# Fitting a nanobody to a DUF6922 domain

How does a binder grip a surface where acidic and basic side chains sit side by side, next to a small hydrophobic patch? A charge that suits one neighbour may repel the next. This is the problem posed by a largely helical site on a DUF6922 domain-containing protein from unclassified Candidatus Rokubacteria.

Target sequence, possibly one domain of the protein: MTPACYHALSVSLPATLHPLFWDCQPEDLDPEAHAPFILERVLEYGTLAGARWALGTYGPDRVAVFLRTRGTRTLSRKTLAFWTLLLGLEDEACFEKSSLDHSRRFWNY

Starting nanobody (VHH): QVQLVESGGGLVQAGGSLRLSCAASGFTVSKADMYWYRQAPGKEREWVAAIFKFGSDTEYADSVKGRFTISRDNAKNTVYLQMNSLKPEDTAVYYCYVWLGNKYWGQGTQVTVSA

The two are predicted to dock like this:
Amino acid sequence: MTPACYHALSVSLPATLHPLFWDCQPEDLDPEAHAPFILERVLEYGTLAGARWALGTYGPDRVAVFLRTRGTRTLSRKTLAFWTLLLGLEDEACFEKSSLDHSRRFWNY
Amino acid sequence: QVQLVESGGGLVQAGGSLRLSCAASGFTVSKADMYWYRQAPGKEREWVAAIFKFGSDTEYADSVKGRFTISRDNAKNTVYLQMNSLKPEDTAVYYCYVWLGNKYWGQGTQVTVSA
Repeated sequence: MTPACYHALSVSLPATLHPLFWDCQPEDLDPEAHAPFILERVLEYGTLAGARWALGTYGPDRVAVFLRTRGTRTLSRKTLAFWTLLLGLEDEACFEKSSLDHSRRFWNY
Repeated sequence: QVQLVESGGGLVQAGGSLRLSCAASGFTVSKADMYWYRQAPGKEREWVAAIFKFGSDTEYADSVKGRFTISRDNAKNTVYLQMNSLKPEDTAVYYCYVWLGNKYWGQGTQVTVSA
């Protein structure tokens, strides 16, 4: 039995990422239960090391699901563009809609 | 050895329903994030639905939300995709997929929705 998959998915939030969670007790965060919240903070505000941790912990496909759903609503445009390029998702329709949403904002000047 | 076998595809009229199954072996589905993808002729493979490990949290592509439901049966080590209100644009080969440090794909099952 190779338990490495289970441990990677159950790993607690590394202390180096705790400063990203200024509004809660980071030691109470569960990477499984709080995945969308953790991903939002780490992808938007984290360093390259945080990005590597997120990819290692959740895998590229779960990060991609986050980007396609909550990420389109909550990440800054620069962060979303960076991550969609990194994961090869830039041509997907949901990210084209984000571009259209940006264009609509200009008619509210 | 990790293996995913899809079944349940077929020909159905628009507005109809199908349930796809993905029988998994070599790992426990409740301990993995499981995904459905589809590929229409001449198009890139696209994500359809996900069900996350341990619980029953799910996510769907906007194009299928409200019509498709992903679920799993841990006793049968099987993931399902219930597809309702089918449209011709849902015509594709549907693939089951898992990430376990490597990418593992099933061989796919054809779904054809006639007008």

Residues are numbered sequentially along each chain, without an antibody scheme. Every structure and binding outcome here is predicted, and none is measured.

The target presents Tyr58, Asp61, Arg62, Val65, Arg68 and Thr69 on helices, and Glu32 on a loop. Each mutant is compared with the template, the best design so far, which is initially the starting nanobody.

## Y35K

Problem: What happens when the binder's CDR1 Tyr35 becomes lysine?

Solution: The mutant is a far poorer predicted binder. Tyr35 rests against the target's Asp61 and Val65 and hydrogen-bonds to the backbone of Arg62. With lysine, no reliable binding arrangement emerges, suggesting that a flexible, charged chain cannot replace the ring.

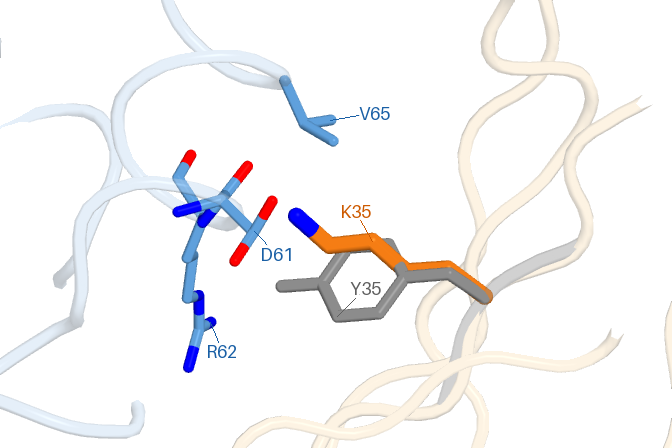
Y35K overlaid on the template's pose near Asp61, Arg62 and Val65, with the old side chain gray, the new one orange and target residues blue. The close-ups each come from a single predicted structure, whose polar contacts are dashed; the text follows the consensus of the predictions, so the two can differ.

## D57S

Problem: How does serine compare with the binder's Asp57, in CDR2?

Solution: Predicted binding is improved. Aspartate has no lasting target contact, while serine grazes the target's Glu32 and Arg62. Removing a negative charge near Glu32 may be what helps. The template now carries D57S.

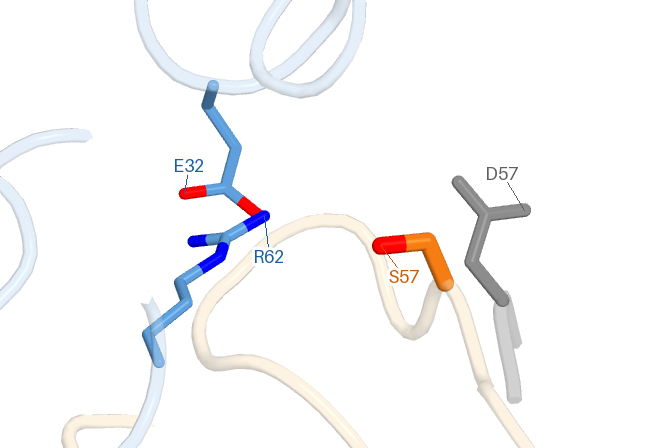
D57S beside the target's Glu32 and Arg62.

## K31R

Problem: Does it matter whether the binder's CDR1 has lysine or arginine at position 31?

Solution: The swap is predicted to be harmless, but no gain. Both side chains are positive, and neither engages the target consistently. Lys31 stays.

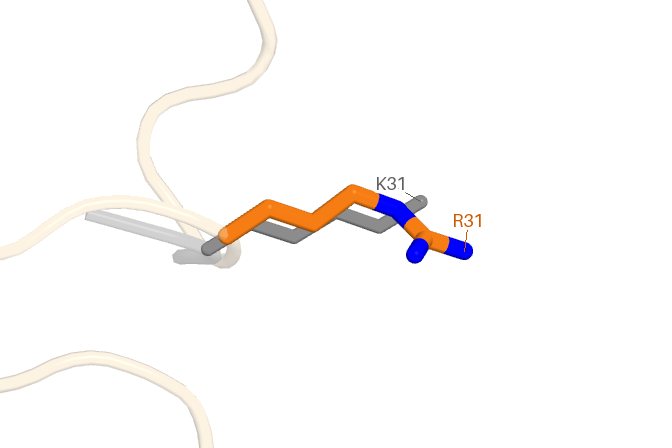
K31R, with no target residue close enough to draw.

## S56G

Problem: What follows if the binder's CDR2 Ser56 loses its side chain?

Solution: This mutant is a better predicted binder. Neither residue holds a target contact, but two salt bridges appear elsewhere: binder Asp33 with target Arg62, and binder Lys53 with target Glu32. Glycine's backbone freedom may let the loop settle differently. S56G joins the template.

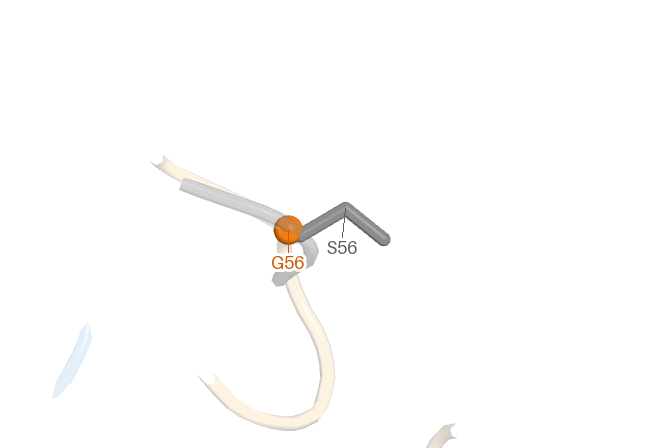
S56G, with no target residue in drawing range.

## K53N

Problem: What does asparagine do in place of the binder's CDR2 Lys53?

Solution: Predicted binding is sharply reduced. Lysine lies against the target's Glu32 and forms a salt bridge with it, despite the like charge of target Arg62 nearby. Short, neutral asparagine only brushes Glu32, so reach and charge probably matter. Lys53 remains.

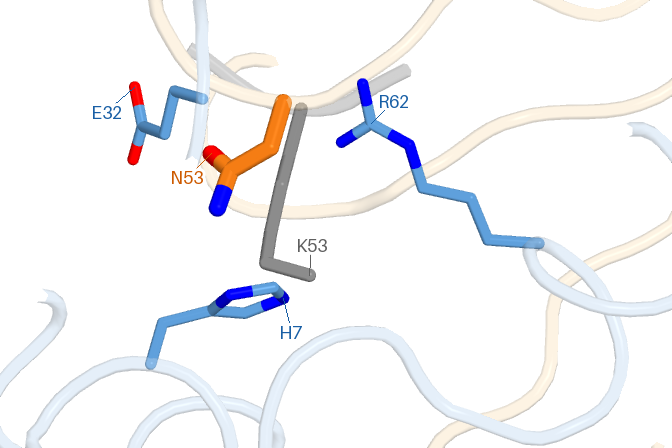
K53N with the target's His7, Glu32 and Arg62.

## F54Y

Problem: What comes of adding a hydroxyl to the binder's CDR2 Phe54?

Solution: The swap is predicted to be tolerated, without advantage. Phenylalanine leans on the target's Glu32, whereas tyrosine leans on Ala8. One contact replaces another, and the template keeps Phe54.

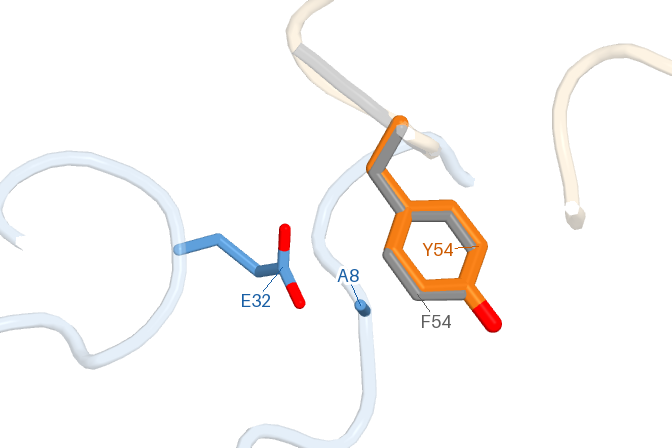
F54Y near the target's Ala8 and Glu32.

## K53F

Problem: How does the binder fare with phenylalanine replacing Lys53?

Solution: This is predicted to be very damaging. The ring meets the target's Leu9, the salt bridge to Glu32 disappears, and the binder shifts position. A hydrophobic contact apparently cannot repay the lost charge pair, so the swap is dropped.

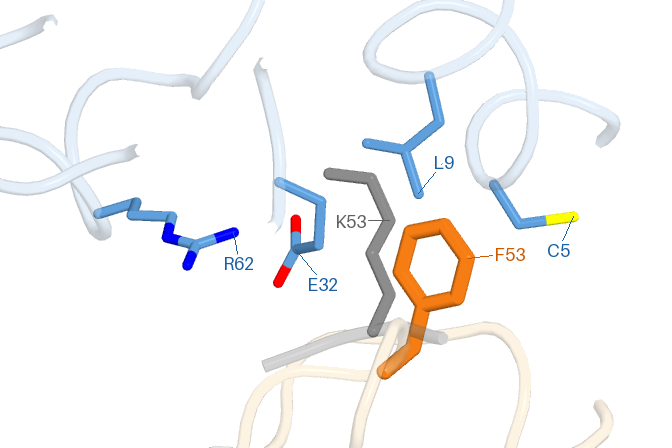
K53F among the target's Cys5, Leu9, Glu32 and Arg62.

## L100Q

Problem: What is the effect of turning the binder's CDR3 Leu100 into glutamine?

Solution: The swap is predicted to be advantageous. Neither side chain keeps a hold on the target, so contacts do not explain the gain. The template takes on L100Q alongside D57S/S56G.

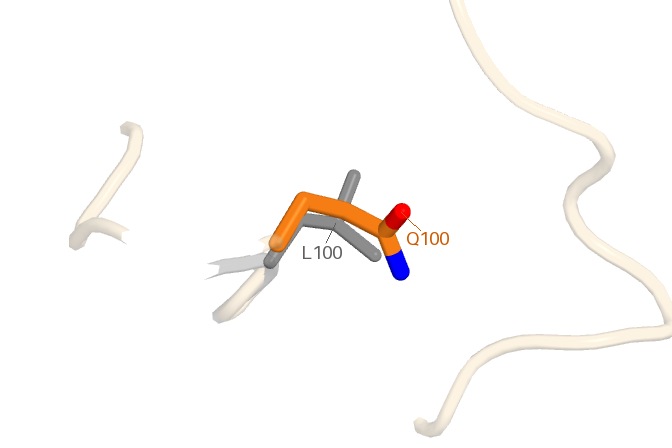
L100Q, with no target residue near enough to show.

## D33Y

Problem: What if the binder's CDR1 Asp33 becomes tyrosine?

Solution: Predicted binding is greatly reduced. Aspartate pairs with the target's Arg62, while the tyrosine mutant finds no dependable placement. The swap removes charge and adds bulk together, so this mutant alone cannot separate the two. Asp33 stays.

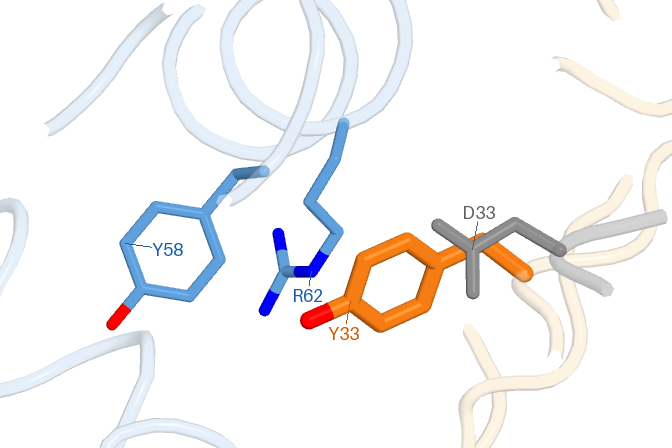
D33Y near the target's Tyr58 and Arg62.

## Y97H

Problem: How does histidine serve in place of the binder's CDR3 Tyr97?

Solution: The mutant is a poorer predicted binder. Both residues hydrogen-bond to the target's Asp61, but only tyrosine also packs against it, which may explain the loss. Binder Tyr37 gains a hydrogen bond to Asp61 and binder Trp99 meets target Gly59, but binder Asp33 approaches the like-charged target Glu32. Tyr97 is retained.

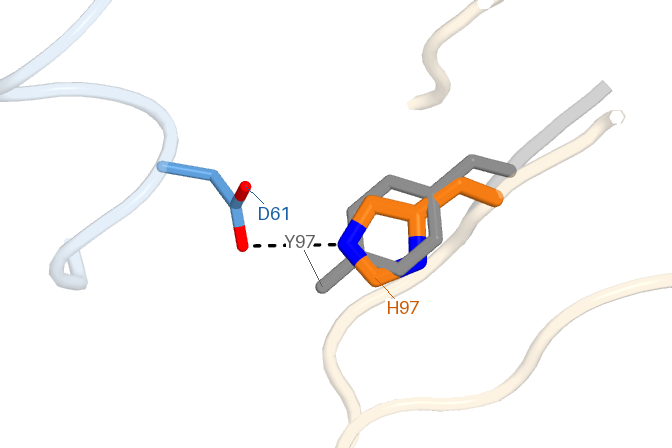
Y97H beside the target's Asp61.

## D33W

Problem: And what of tryptophan at the binder's position 33?

Solution: It is predicted to be severely harmful. Aspartate's salt bridge to the target's Arg62 is forfeited, and no trustworthy complex is modelled. The large indole plausibly crowds the interface. The template stands.

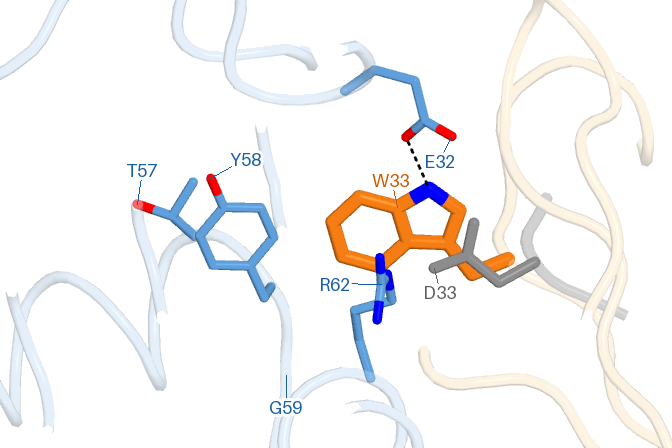
D33W among the target's Glu32, Tyr58, Gly59 and Arg62.

## Y35Q

Problem: What does glutamine make of the binder's Tyr35 position?

Solution: It gives a much poorer predicted binder. Tyrosine's packing and backbone hydrogen bond give way to glancing contacts with the target's Asp61, Val65 and Arg68. Binder Glu59 picks up target Thr69, but binder Lys53 stops packing against target Glu32. As with lysine, the missing ring is the likely cause, and Tyr35 stays.

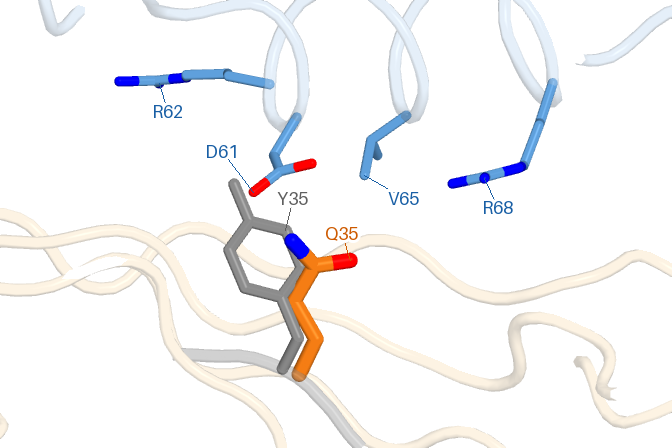
Y35Q with the target's Asp61, Arg62, Val65 and Arg68.

## D33N

Problem: What happens when the binder's Asp33 becomes its amide, asparagine?

Solution: Predicted binding is essentially unchanged. The salt bridge is gone, and asparagine merely skims the target's Tyr58 and Arg62. The charge thus seems dispensable, pointing to bulk as the trouble with the aromatic swaps. The template keeps Asp33.

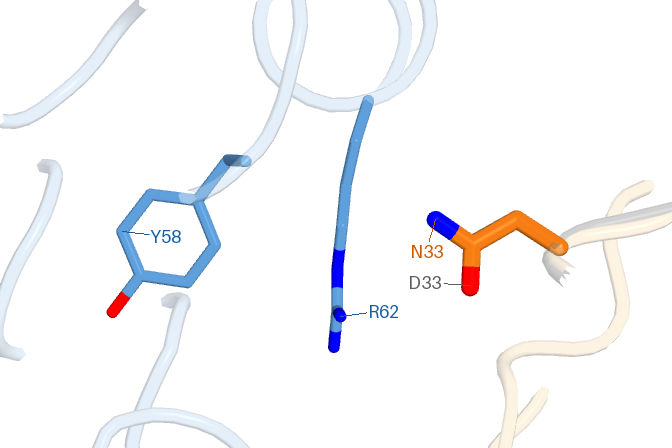
D33N near the target's Tyr58 and Arg62.

## F52D

Problem: How does aspartate compare with the binder's CDR2 Phe52?

Solution: The swap is predicted to be highly damaging. Phenylalanine covers the target's Arg62 and Val65, and with aspartate the binding geometry becomes uncertain. Although arginine is nearby, a carboxylate is probably a poor cover for hydrophobic valine. Phe52 stays.

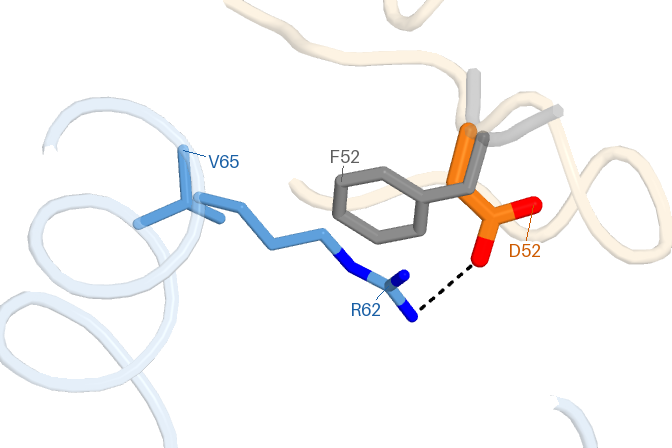
F52D facing the target's Arg62 and Val65.

## F52V

Problem: What about valine for the binder's Phe52?

Solution: Predicted binding is reduced, though less than with aspartate. Valine still contacts the target's Arg62 but misses Val65. Binder Asp33 now packs against Arg62, while binder Lys53 loses its packing on target Glu32. The position seems to need size as well as hydrophobicity, and the swap is discarded.

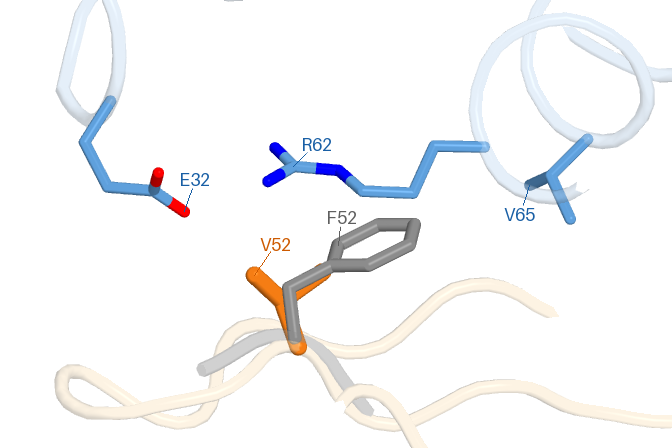
F52V with the target's Glu32, Arg62 and Val65.

## F54G

Problem: What results from trimming the binder's Phe54 to glycine?

Solution: The swap is predicted to be harmless. The ring's contact with the target's Glu32 vanishes and nothing replaces it, so that contact seems to contribute little. With no gain either, Phe54 remains.

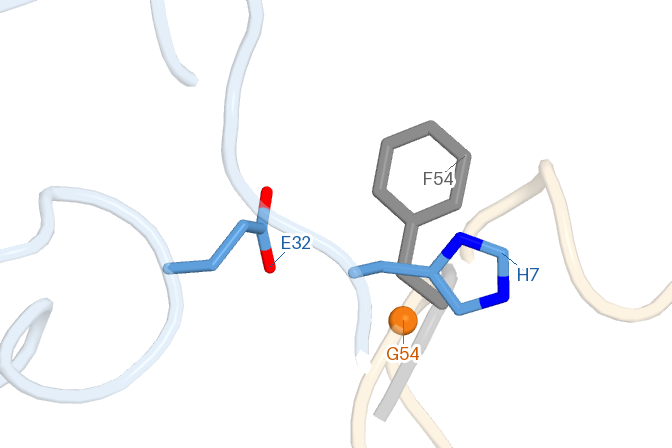
F54G near the target's His7 and Glu32.

## Y97K

Problem: How does lysine perform in place of the binder's Tyr97?

Solution: This is predicted to be harmful. Lysine packs against the target's Asp61 and trades tyrosine's hydrogen bond for a salt bridge, but the binder moves. The secondary changes seen with histidine recur, including binder Asp33 nearing target Glu32. Tyrosine's shape may hold the alignment better than either substitute, and it stays.

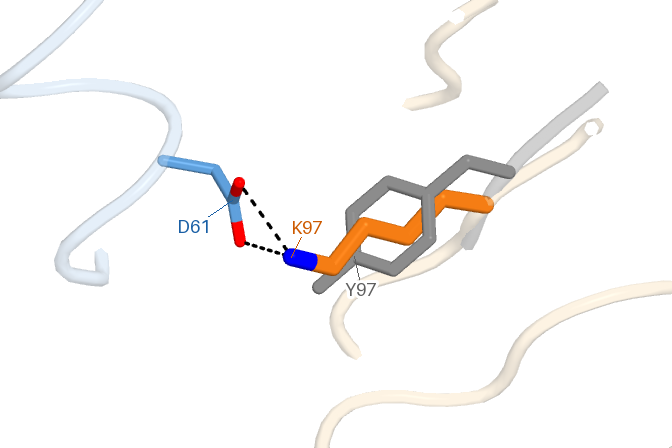
Y97K beside the target's Asp61.

## D33Q

Problem: What does glutamine do in place of the binder's Asp33?

Solution: The mutant is a far poorer predicted binder. The pairing with the target's Arg62 is lost, and no convincing docked structure results. Glutamine is just one methylene longer than the tolerated asparagine, which suggests a tight limit on size. Asp33 is kept.

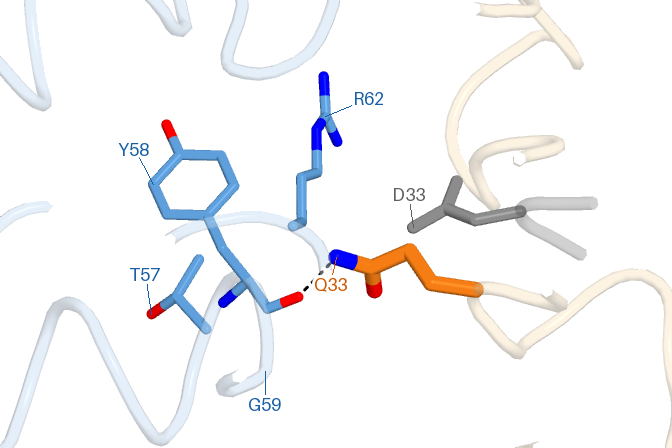
D33Q among the target's Thr57, Tyr58, Gly59 and Arg62.

## S57Q

Problem: What changes when the binder's Ser57 becomes glutamine?

Solution: Predicted binding is about the same. In this template serine just reaches the target's Arg62, and glutamine lightly touches Glu32, Ala33 and Arg62. Either neutral side chain seems acceptable, and Ser57 stays.

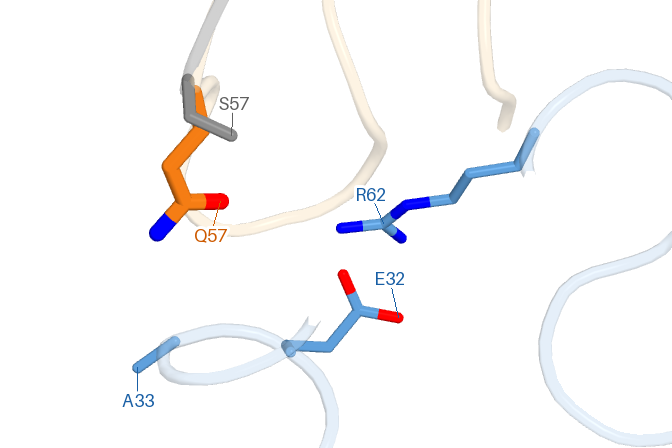
S57Q near the target's Glu32, Ala33 and Arg62.

## What this target wants

The best design carries S56G/D57S/L100Q and is a far better predicted binder than the start, with a confidently modelled interface.

Final sequence: QVQLVESGGGLVQAGGSLRLSCAASGFTVSKADMYWYRQAPGKEREWVAAIFKFGGSTEYADSVKGRFTISRDNAKNTVYLQMNSLKPEDTAVYYCYVWQGNKYWGQGTQVTVSA

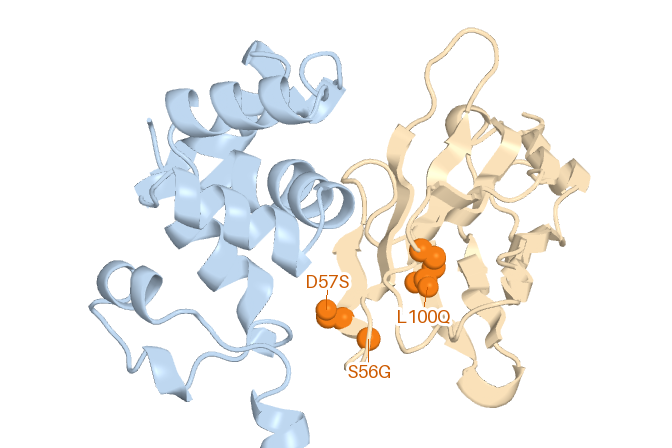
The final complex, with the target pale blue, the binder pale orange and side chains that differ from the start as orange spheres.

The predictions favor aromatic side chains against the target's helix: binder Tyr35 on Asp61, Val65 and the Arg62 backbone, Phe52 across Arg62 and Val65, and Tyr97 on Asp61. The binder's framework Trp47 covers target Val65, Arg68 and Thr69, and binder Glu59 adds to the cover on Val65, though neither is tested by a swap.

They also favor the binder's long, positive Lys53 opposite target Glu32, and a short aspartate or asparagine at binder position 33 beside target Arg62. Around this core, the binder does best in the models with glycine at 56, a neutral polar residue at 57 and glutamine at 100, while position 54 is permissive.

The swaps to avoid, by these predictions, are those that enlarge position 33, neutralize Lys53, or replace the rings at 35, 52 and 97 with smaller or charged side chains, even when a new salt bridge is on offer.